Antibody Fv designs against a HicA family toxin

The target is a HicA family toxin from a type II toxin-antitoxin system. Its binding site spans helix, strand and loop residues and mixes hydrophobic side chains with charged ones.

Target sequence: MPYKVKVIEKVLTSLGFEKTKKKCAHARWRHPDGRGTTVPNHGCNEIGTGLFRKILKDIYITEDDFHNLI

Starting Fv: VH: EVQLVQSGAEVKKPGASVKVSCKASGYTFIAYPIHWVRQAPGQGLEWIGGILPFSDATFYRRKFQGRVTMTADTSTSTVYMELSSLRSEDTAVYYCARNATTEGGFLYWGQGTLVTVSS VL: DVQVTQSPSSLSASVGDRVTITCRSSESAIQEDGYNALSWYLHKPGKAPQLLIYEASNRLSGVPDRFSGSGSGTDFTLTISSLQPEDFATYYCQQDINMLSTFGQGTKVEIK

Here is the predicted structure of the unmutated complex.
Amino acid sequence: MPYKVKVIEKVLTSLGFEKTKKKCAHARWRHPDGRGTTVPNHGCNEIGTGLFRKILKDIYITEDDFHNLI
Amino acid sequence: EVQLVQSGAEVKKPGASVKVSCKASGYTFIAYPIHWVRQAPGQGLEWIGGILPFSDATFYRRKFQGRVTMTADTSTSTVYMELSSLRSEDTAVYYCARNATTEGGFLYWGQGTLVTVSS
Amino acid sequence: DVQVTQSPSSLSASVGDRVTITCRSSESAIQEDGYNALSWYLHKPGKAPQLLIYEASNRLSGVPDRFSGSGSGTDFTLTISSLQPEDFATYYCQQDINMLSTFGQGTKVEIK
């Protein structure tokens, strides 16, 4: 279940999200349809299960959907 | 260039169903929702709902819950909106629309499909 | 459901007039990252709606600078600083919340 930040970023990009403003540890990713999520910057390496599931909820896809994009 | 092309006009009797198609081209189909908006004669714009074609997640205005079904066919880049139990009040021009690529708001619109419900 | 009300419902104006249209929502348009999910459209009979303003105040590329949007939260304004012949149309605001969109009832701007 743990995924690297760069894998999450590739999926977000393929789904039309763009990285907007960065804070020190996090970046905001937004879609023009109003969806958005927050992803740690590359220094974290892996995303925990809880944050991963929150990201999927924020962008309205299932874990199986995510696996089909990687 | 982004294009949304809708199916042709429909005439229906009360109680029937109508299914309007919206074929998308010029962009990555799964990356953007398709929304449906209608305008009845003499009335304003009314949002019906939307669908995310990749996940099949749908969002419907409460008024249409139970009467509307939206589906997507990624192999043909086409979204369908089906409205059931038609009434005369459902007579309207139905539009599909997509958000701007980087900006918010609905930038791309289909040409509209007139649905007439008459007894 | 979110209620979005425009004022006025209609108005008569002359070319060159300053026009102000308001949009009020029953729920805040402010999103988690602070932007306002509110758009303005121009609509003429027989044509698809035309996006003018997004995120309350951002003019879409190609839209004349006589159009400006302002406001935040629940109260928003579209201003046309000097009305042109092509500006006689119906104007709508639209608010997005949790993937649900709501249009205002529209404001018809007619020639006096």

Numbering is sequential along each chain shown, not by an antibody scheme. All structures and outcomes here come from computational prediction, and none has been measured in an experiment. Each candidate is compared with the parent sequence, the best design up to that point.

The first candidate changes A to N at heavy-chain position 31, in CDR-H1, and ranks worse. In the parent sequence, the alanine rests against target L15 and its backbone hydrogen-bonds to target H31. The variant has no reliably modelled pose, so a poor fit of the larger, polar asparagine beside the leucine is only a possibility. Alanine stays.

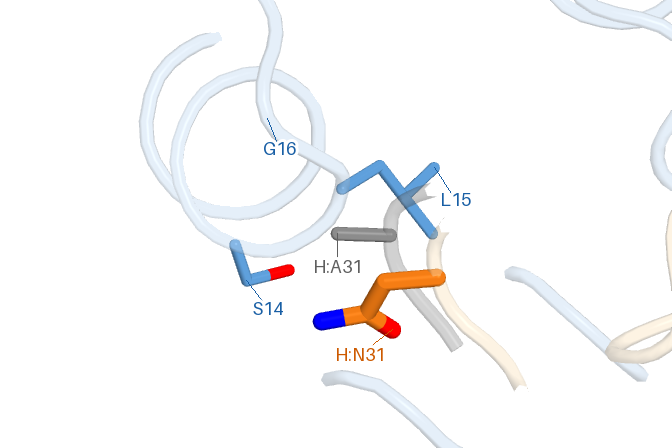
A to N at heavy-chain position 31, with the old side chain in gray, the new one in orange and target S14, L15 and G16 in blue. These views use one predicted model apiece and draw its polar contacts as dashes; the text goes by what most predictions agree on, which may be fewer bonds.

Two CDR-H3 changes come together, N to G at heavy-chain position 99 and G to R at heavy-chain position 104, and the predicted effect is negative. Heavy-chain N99 originally lies against target P32 and D33, while heavy-chain G104 just grazes that proline. The new complex is too uncertain to interpret, and neither change can be blamed alone. Both are dropped.

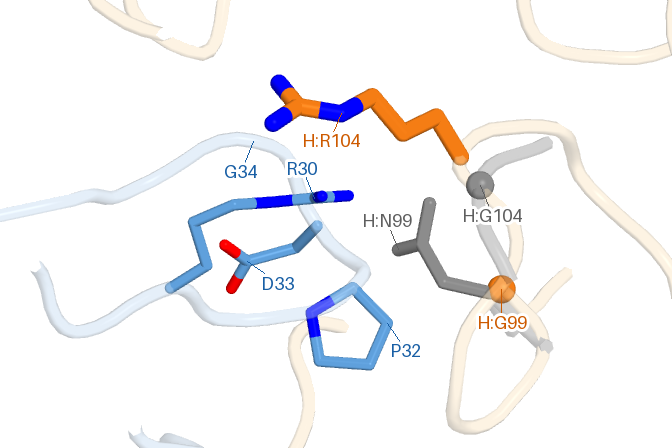
N to G at heavy-chain position 99 and G to R at 104, with target R30, P32, D33 and G34.

With F to L at heavy-chain position 54, in CDR-H2, the modelled interaction gets much stronger. Phenylalanine contacts target L15, I61, D65 and L69, and leucine keeps all but L69. Elsewhere, heavy-chain T102 reaches target E18 and heavy-chain S55 leaves target I61. A smaller aliphatic side chain may fit this largely hydrophobic patch more comfortably than a rigid ring. The leucine is carried forward.

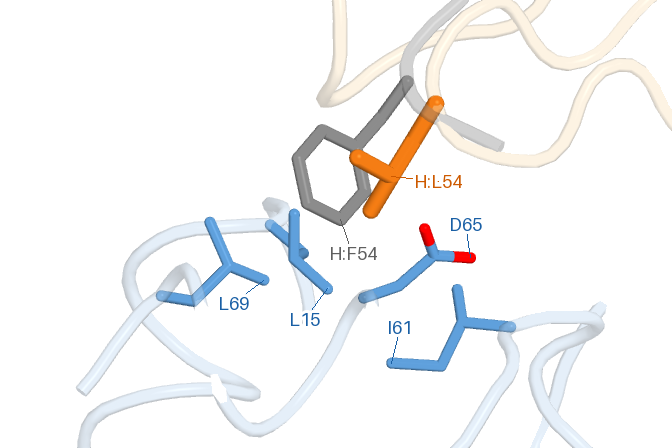
F to L at heavy-chain position 54, with target L15, I61, D65 and L69.

Changing P to R at heavy-chain position 33, in CDR-H1, is predicted to be beneficial. Proline simply touches target D33, whereas arginine also makes hydrogen bonds to it that involve the backbone of each residue. The backbone of heavy-chain A31 gains a hydrogen bond to target R35, though light-chain M99 loses contact with target D33. A long, basic residue plausibly suits the acidic aspartate, and arginine enters the parent sequence.

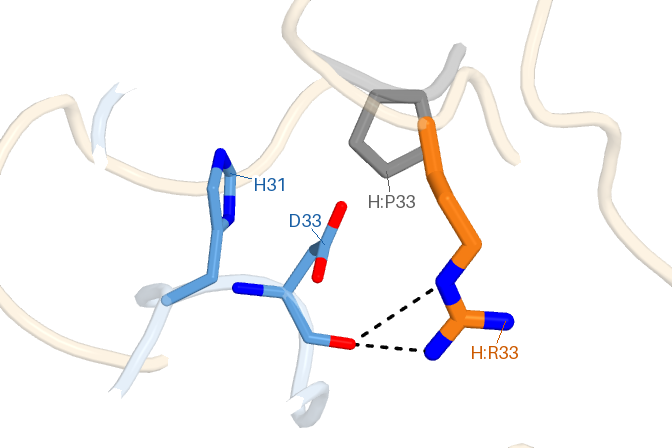
P to R at heavy-chain position 33, with target H31 and D33.

A candidate with L to V at heavy-chain position 54 ranks about the same. Valine keeps target L15 and I61 but no longer reaches D65. Heavy-chain R33 trades a backbone hydrogen bond for a salt bridge with target D33, and heavy-chain A57 leaves target Y60. The hydrophobic contacts that valine retains seem to be sufficient at position 54. With no gain, leucine stays.

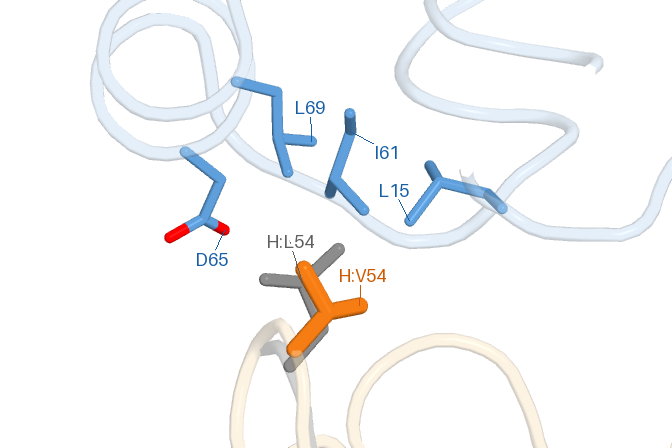
L to V at heavy-chain position 54, with target L15, I61, D65 and L69.

The pairing of R to K at heavy-chain position 33 with A to G at heavy-chain position 100, in CDR-H3, comes out ahead in the prediction. Lysine lies against target D33 without arginine's hydrogen bonds, and the bond from heavy-chain A31 to target R35 also disappears. Position 100 only brushes target P32, before and after. These contacts do not explain the gain, and neither change is tested alone. Both are carried forward.

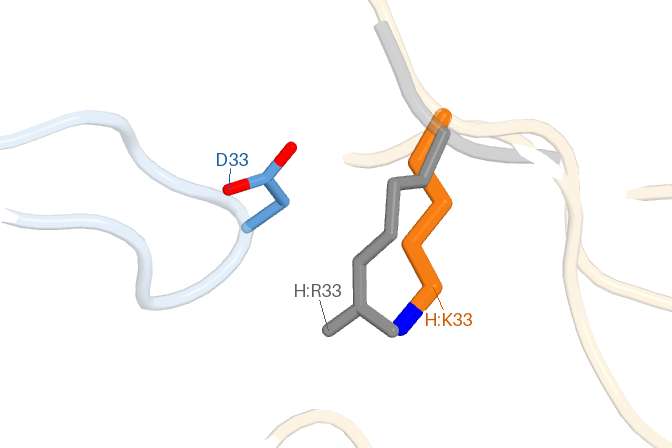
R to K at heavy-chain position 33, with target D33.

In CDR-H2, A to P at heavy-chain position 57 is predicted to be neutral. Either residue sits against target Y60. Heavy-chain S55 shifts its hydrogen bond from the backbone of target Y60 to that of T62 and touches target I61, while heavy-chain I30 meets target L15. The rearrangement brings no clear advantage, so alanine remains.

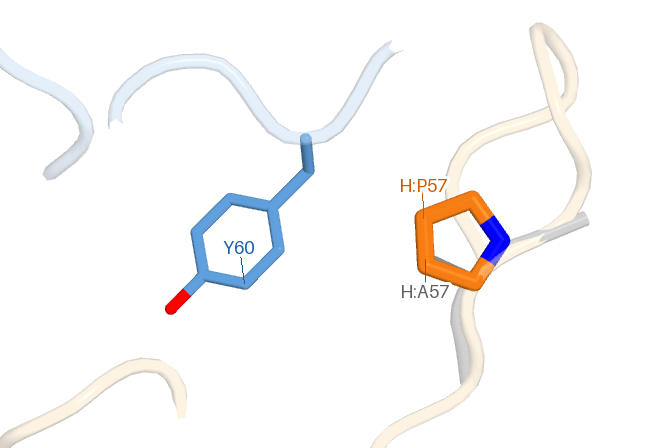
A to P at heavy-chain position 57, with target Y60.

Changing E to Q at light-chain position 32, in CDR-L1, leaves the modelled interaction about as strong. Glutamate's salt bridge with target R28 gives way to a hydrogen bond and packing, and light-chain D33 loses its salt bridge with target R30. A neutral polar partner appears adequate at position 32, but the parent sequence keeps glutamate.

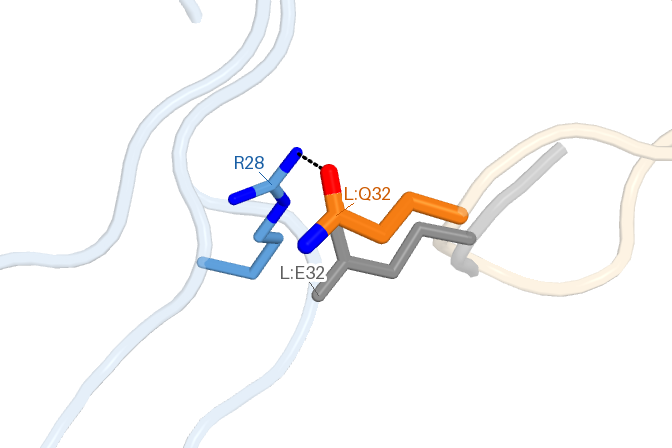
E to Q at light-chain position 32, with target R28.

When L to Q at heavy-chain position 54 accompanies D to L at light-chain position 33, in CDR-L1, the candidate ranks worse. Glutamine holds target I61 and D65 but loses L15. The light-chain leucine touches target R28 and R30 but cannot make aspartate's salt bridges with them. Lost hydrophobic contact, lost charge pairing or both could be responsible, and neither change is kept.

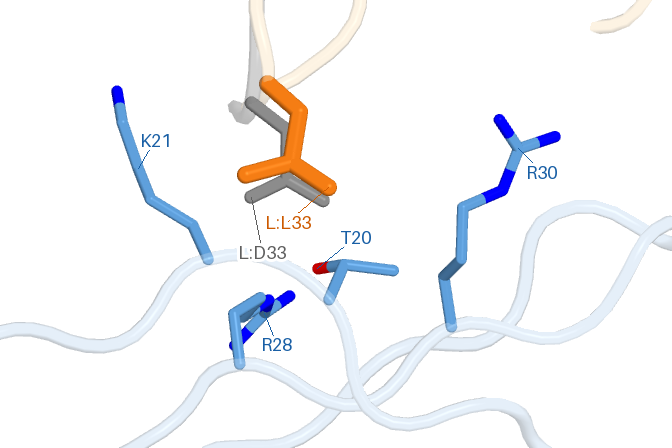
D to L at light-chain position 33, with target T20, K21, R28 and R30.

For A to V at heavy-chain position 57 together with L to A at light-chain position 60, in CDR-L2, the predicted effect is neutral. Valine meets target Y60 as alanine does, and light-chain position 60 has no consistent target contact in either form. Position 57 seems to accept several compact nonpolar residues. The parent sequence stands.

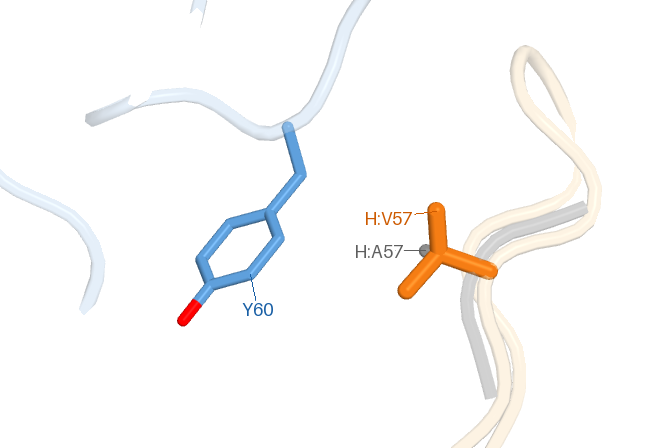
A to V at heavy-chain position 57, with target Y60.

A change of T to S at heavy-chain position 102, in CDR-H3, comes out level in the prediction. Threonine rests against target E18, while serine, lacking the methyl group, hydrogen-bonds to it. One interaction may compensate for the other, and threonine is retained.

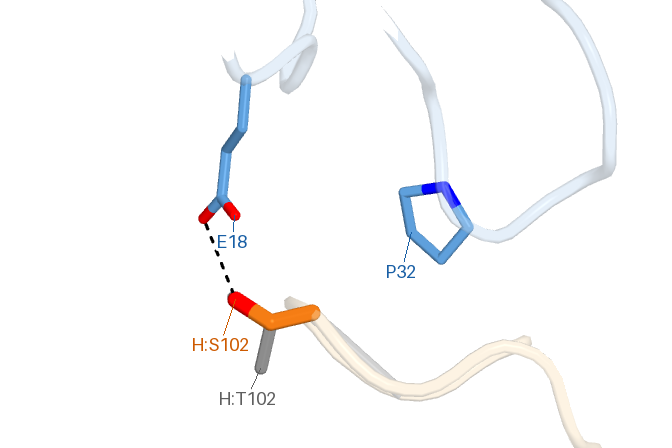
T to S at heavy-chain position 102, with target E18 and P32.

With L to F at heavy-chain position 54 and D to P at light-chain position 33, the modelled interaction gets weaker. Phenylalanine adds target L69 to leucine's contacts, while proline gives up the salt bridges to target R28 and R30 and makes no lasting contact. Heavy-chain S55 gains contact with target I61, as does light-chain E32 with target R30. The earlier comparison at position 54 suggests that phenylalanine contributes to the decline, leaving proline's share uncertain. Both changes are set aside.

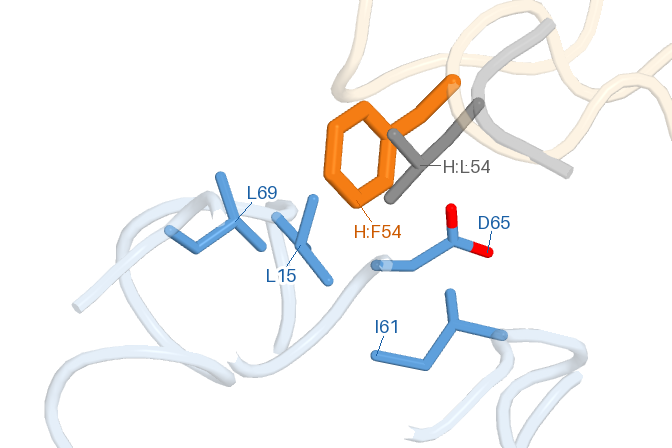
L to F at heavy-chain position 54, with target L15, I61, D65 and L69.

Combining T to L at heavy-chain position 101, in CDR-H3, with D to Y at light-chain position 33 is predicted to be deleterious. Position 101 only skims target P32 with either residue. Tyrosine lies against target K21 and R28 in place of the salt bridges to R28 and R30, and heavy-chain A31 gains a backbone hydrogen bond to target R35. Removing the negative charge is a plausible cause, though it is not isolated. Neither change is adopted.

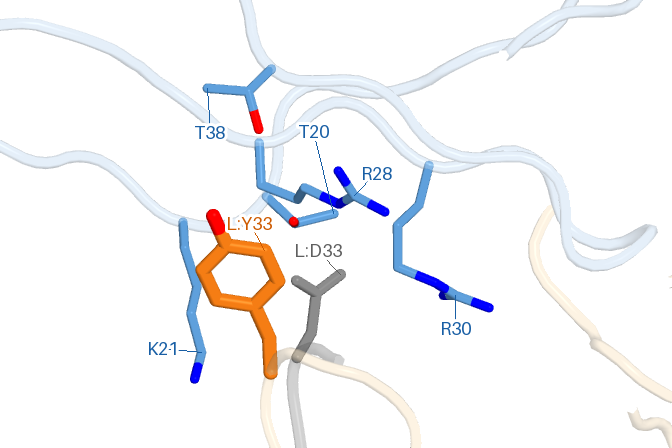
D to Y at light-chain position 33, with target T20, K21, R28, R30 and T38.

A candidate carrying F to M at heavy-chain position 59, in CDR-H2, and G to I at heavy-chain position 104 comes out far behind in the prediction. Phenylalanine packs against target Y60, which methionine hardly reaches, and heavy-chain L52 loses that tyrosine too. Isoleucine makes fuller contact with target P32 than glycine does, but light-chain D33 loses its salt bridge with target R30. Heavy-chain A31 gains a backbone hydrogen bond to target R35, and light-chain M99 meets target G34. Looser packing around the tyrosine or crowding at position 104 could each contribute, and both changes are discarded.

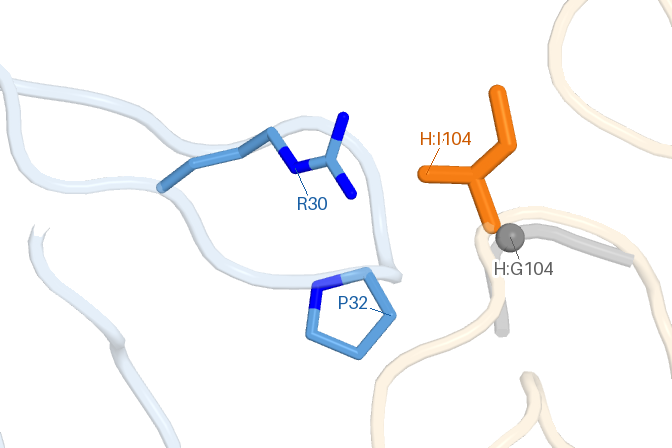
G to I at heavy-chain position 104, with target R30 and P32.

Changing K to G at heavy-chain position 33 ranks worse. Lysine's contact with target D33 disappears, and glycine makes no stable replacement. Heavy-chain A57 also leaves target Y60, while light-chain Q31 meets target R30. This single change suggests that position 33 benefits from a side chain able to reach the aspartate, and lysine stays.

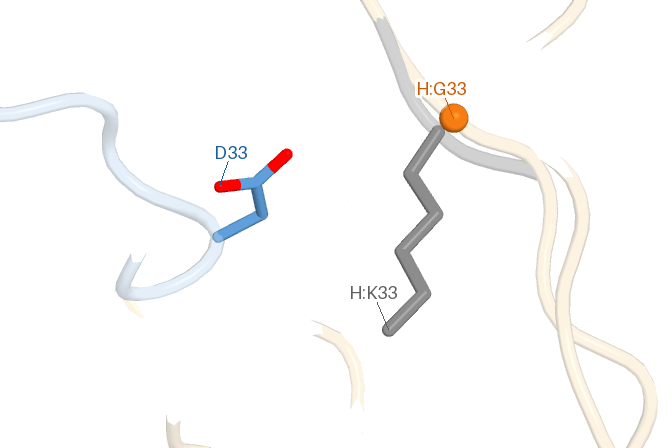
K to G at heavy-chain position 33, with target D33.

The best design overall carries three heavy-chain changes: P to K at position 33, F to L at position 54 and A to G at position 100. It ranks far better than the start, and its interface is predicted with confidence.

Final Fv: VH: EVQLVQSGAEVKKPGASVKVSCKASGYTFIAYKIHWVRQAPGQGLEWIGGILPLSDATFYRRKFQGRVTMTADTSTSTVYMELSSLRSEDTAVYYCARNGTTEGGFLYWGQGTLVTVSS VL: DVQVTQSPSSLSASVGDRVTITCRSSESAIQEDGYNALSWYLHKPGKAPQLLIYEASNRLSGVPDRFSGSGSGTDFTLTISSLQPEDFATYYCQQDINMLSTFGQGTKVEIK

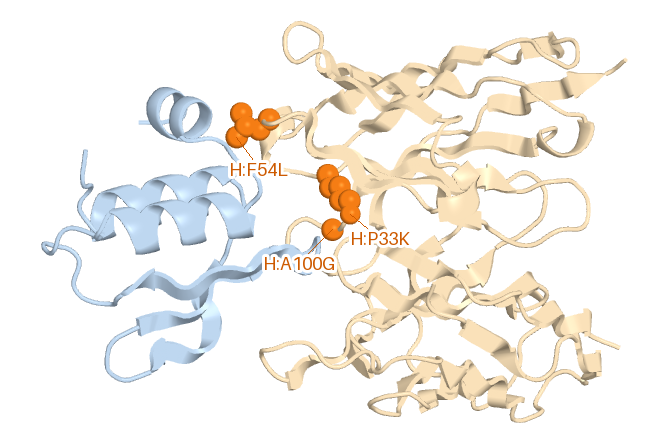
The whole final complex, with the target in pale blue, the binder in pale orange and side chains that differ from the start as orange spheres.

The predictions favor a binder with an aliphatic side chain at heavy-chain position 54 against target L15 and I61, where leucine far outranks phenylalanine and valine does about as well as leucine. They also favor a long, basic residue at heavy-chain position 33 beside target D33, with lysine best when paired with heavy-chain G100. Heavy-chain L52 and F59 around target Y60, and light-chain D33 facing target R28 and R30, look worth preserving, although that evidence comes from paired changes. There is more latitude for compact nonpolar residues at heavy-chain position 57, serine at heavy-chain position 102 and glutamine at light-chain position 32. In the heavy chain, the predictions argue against asparagine at 31, glycine or proline at 33 and phenylalanine at 54, and more tentatively against glutamine at 54, glycine at 99 and bulky residues at 104.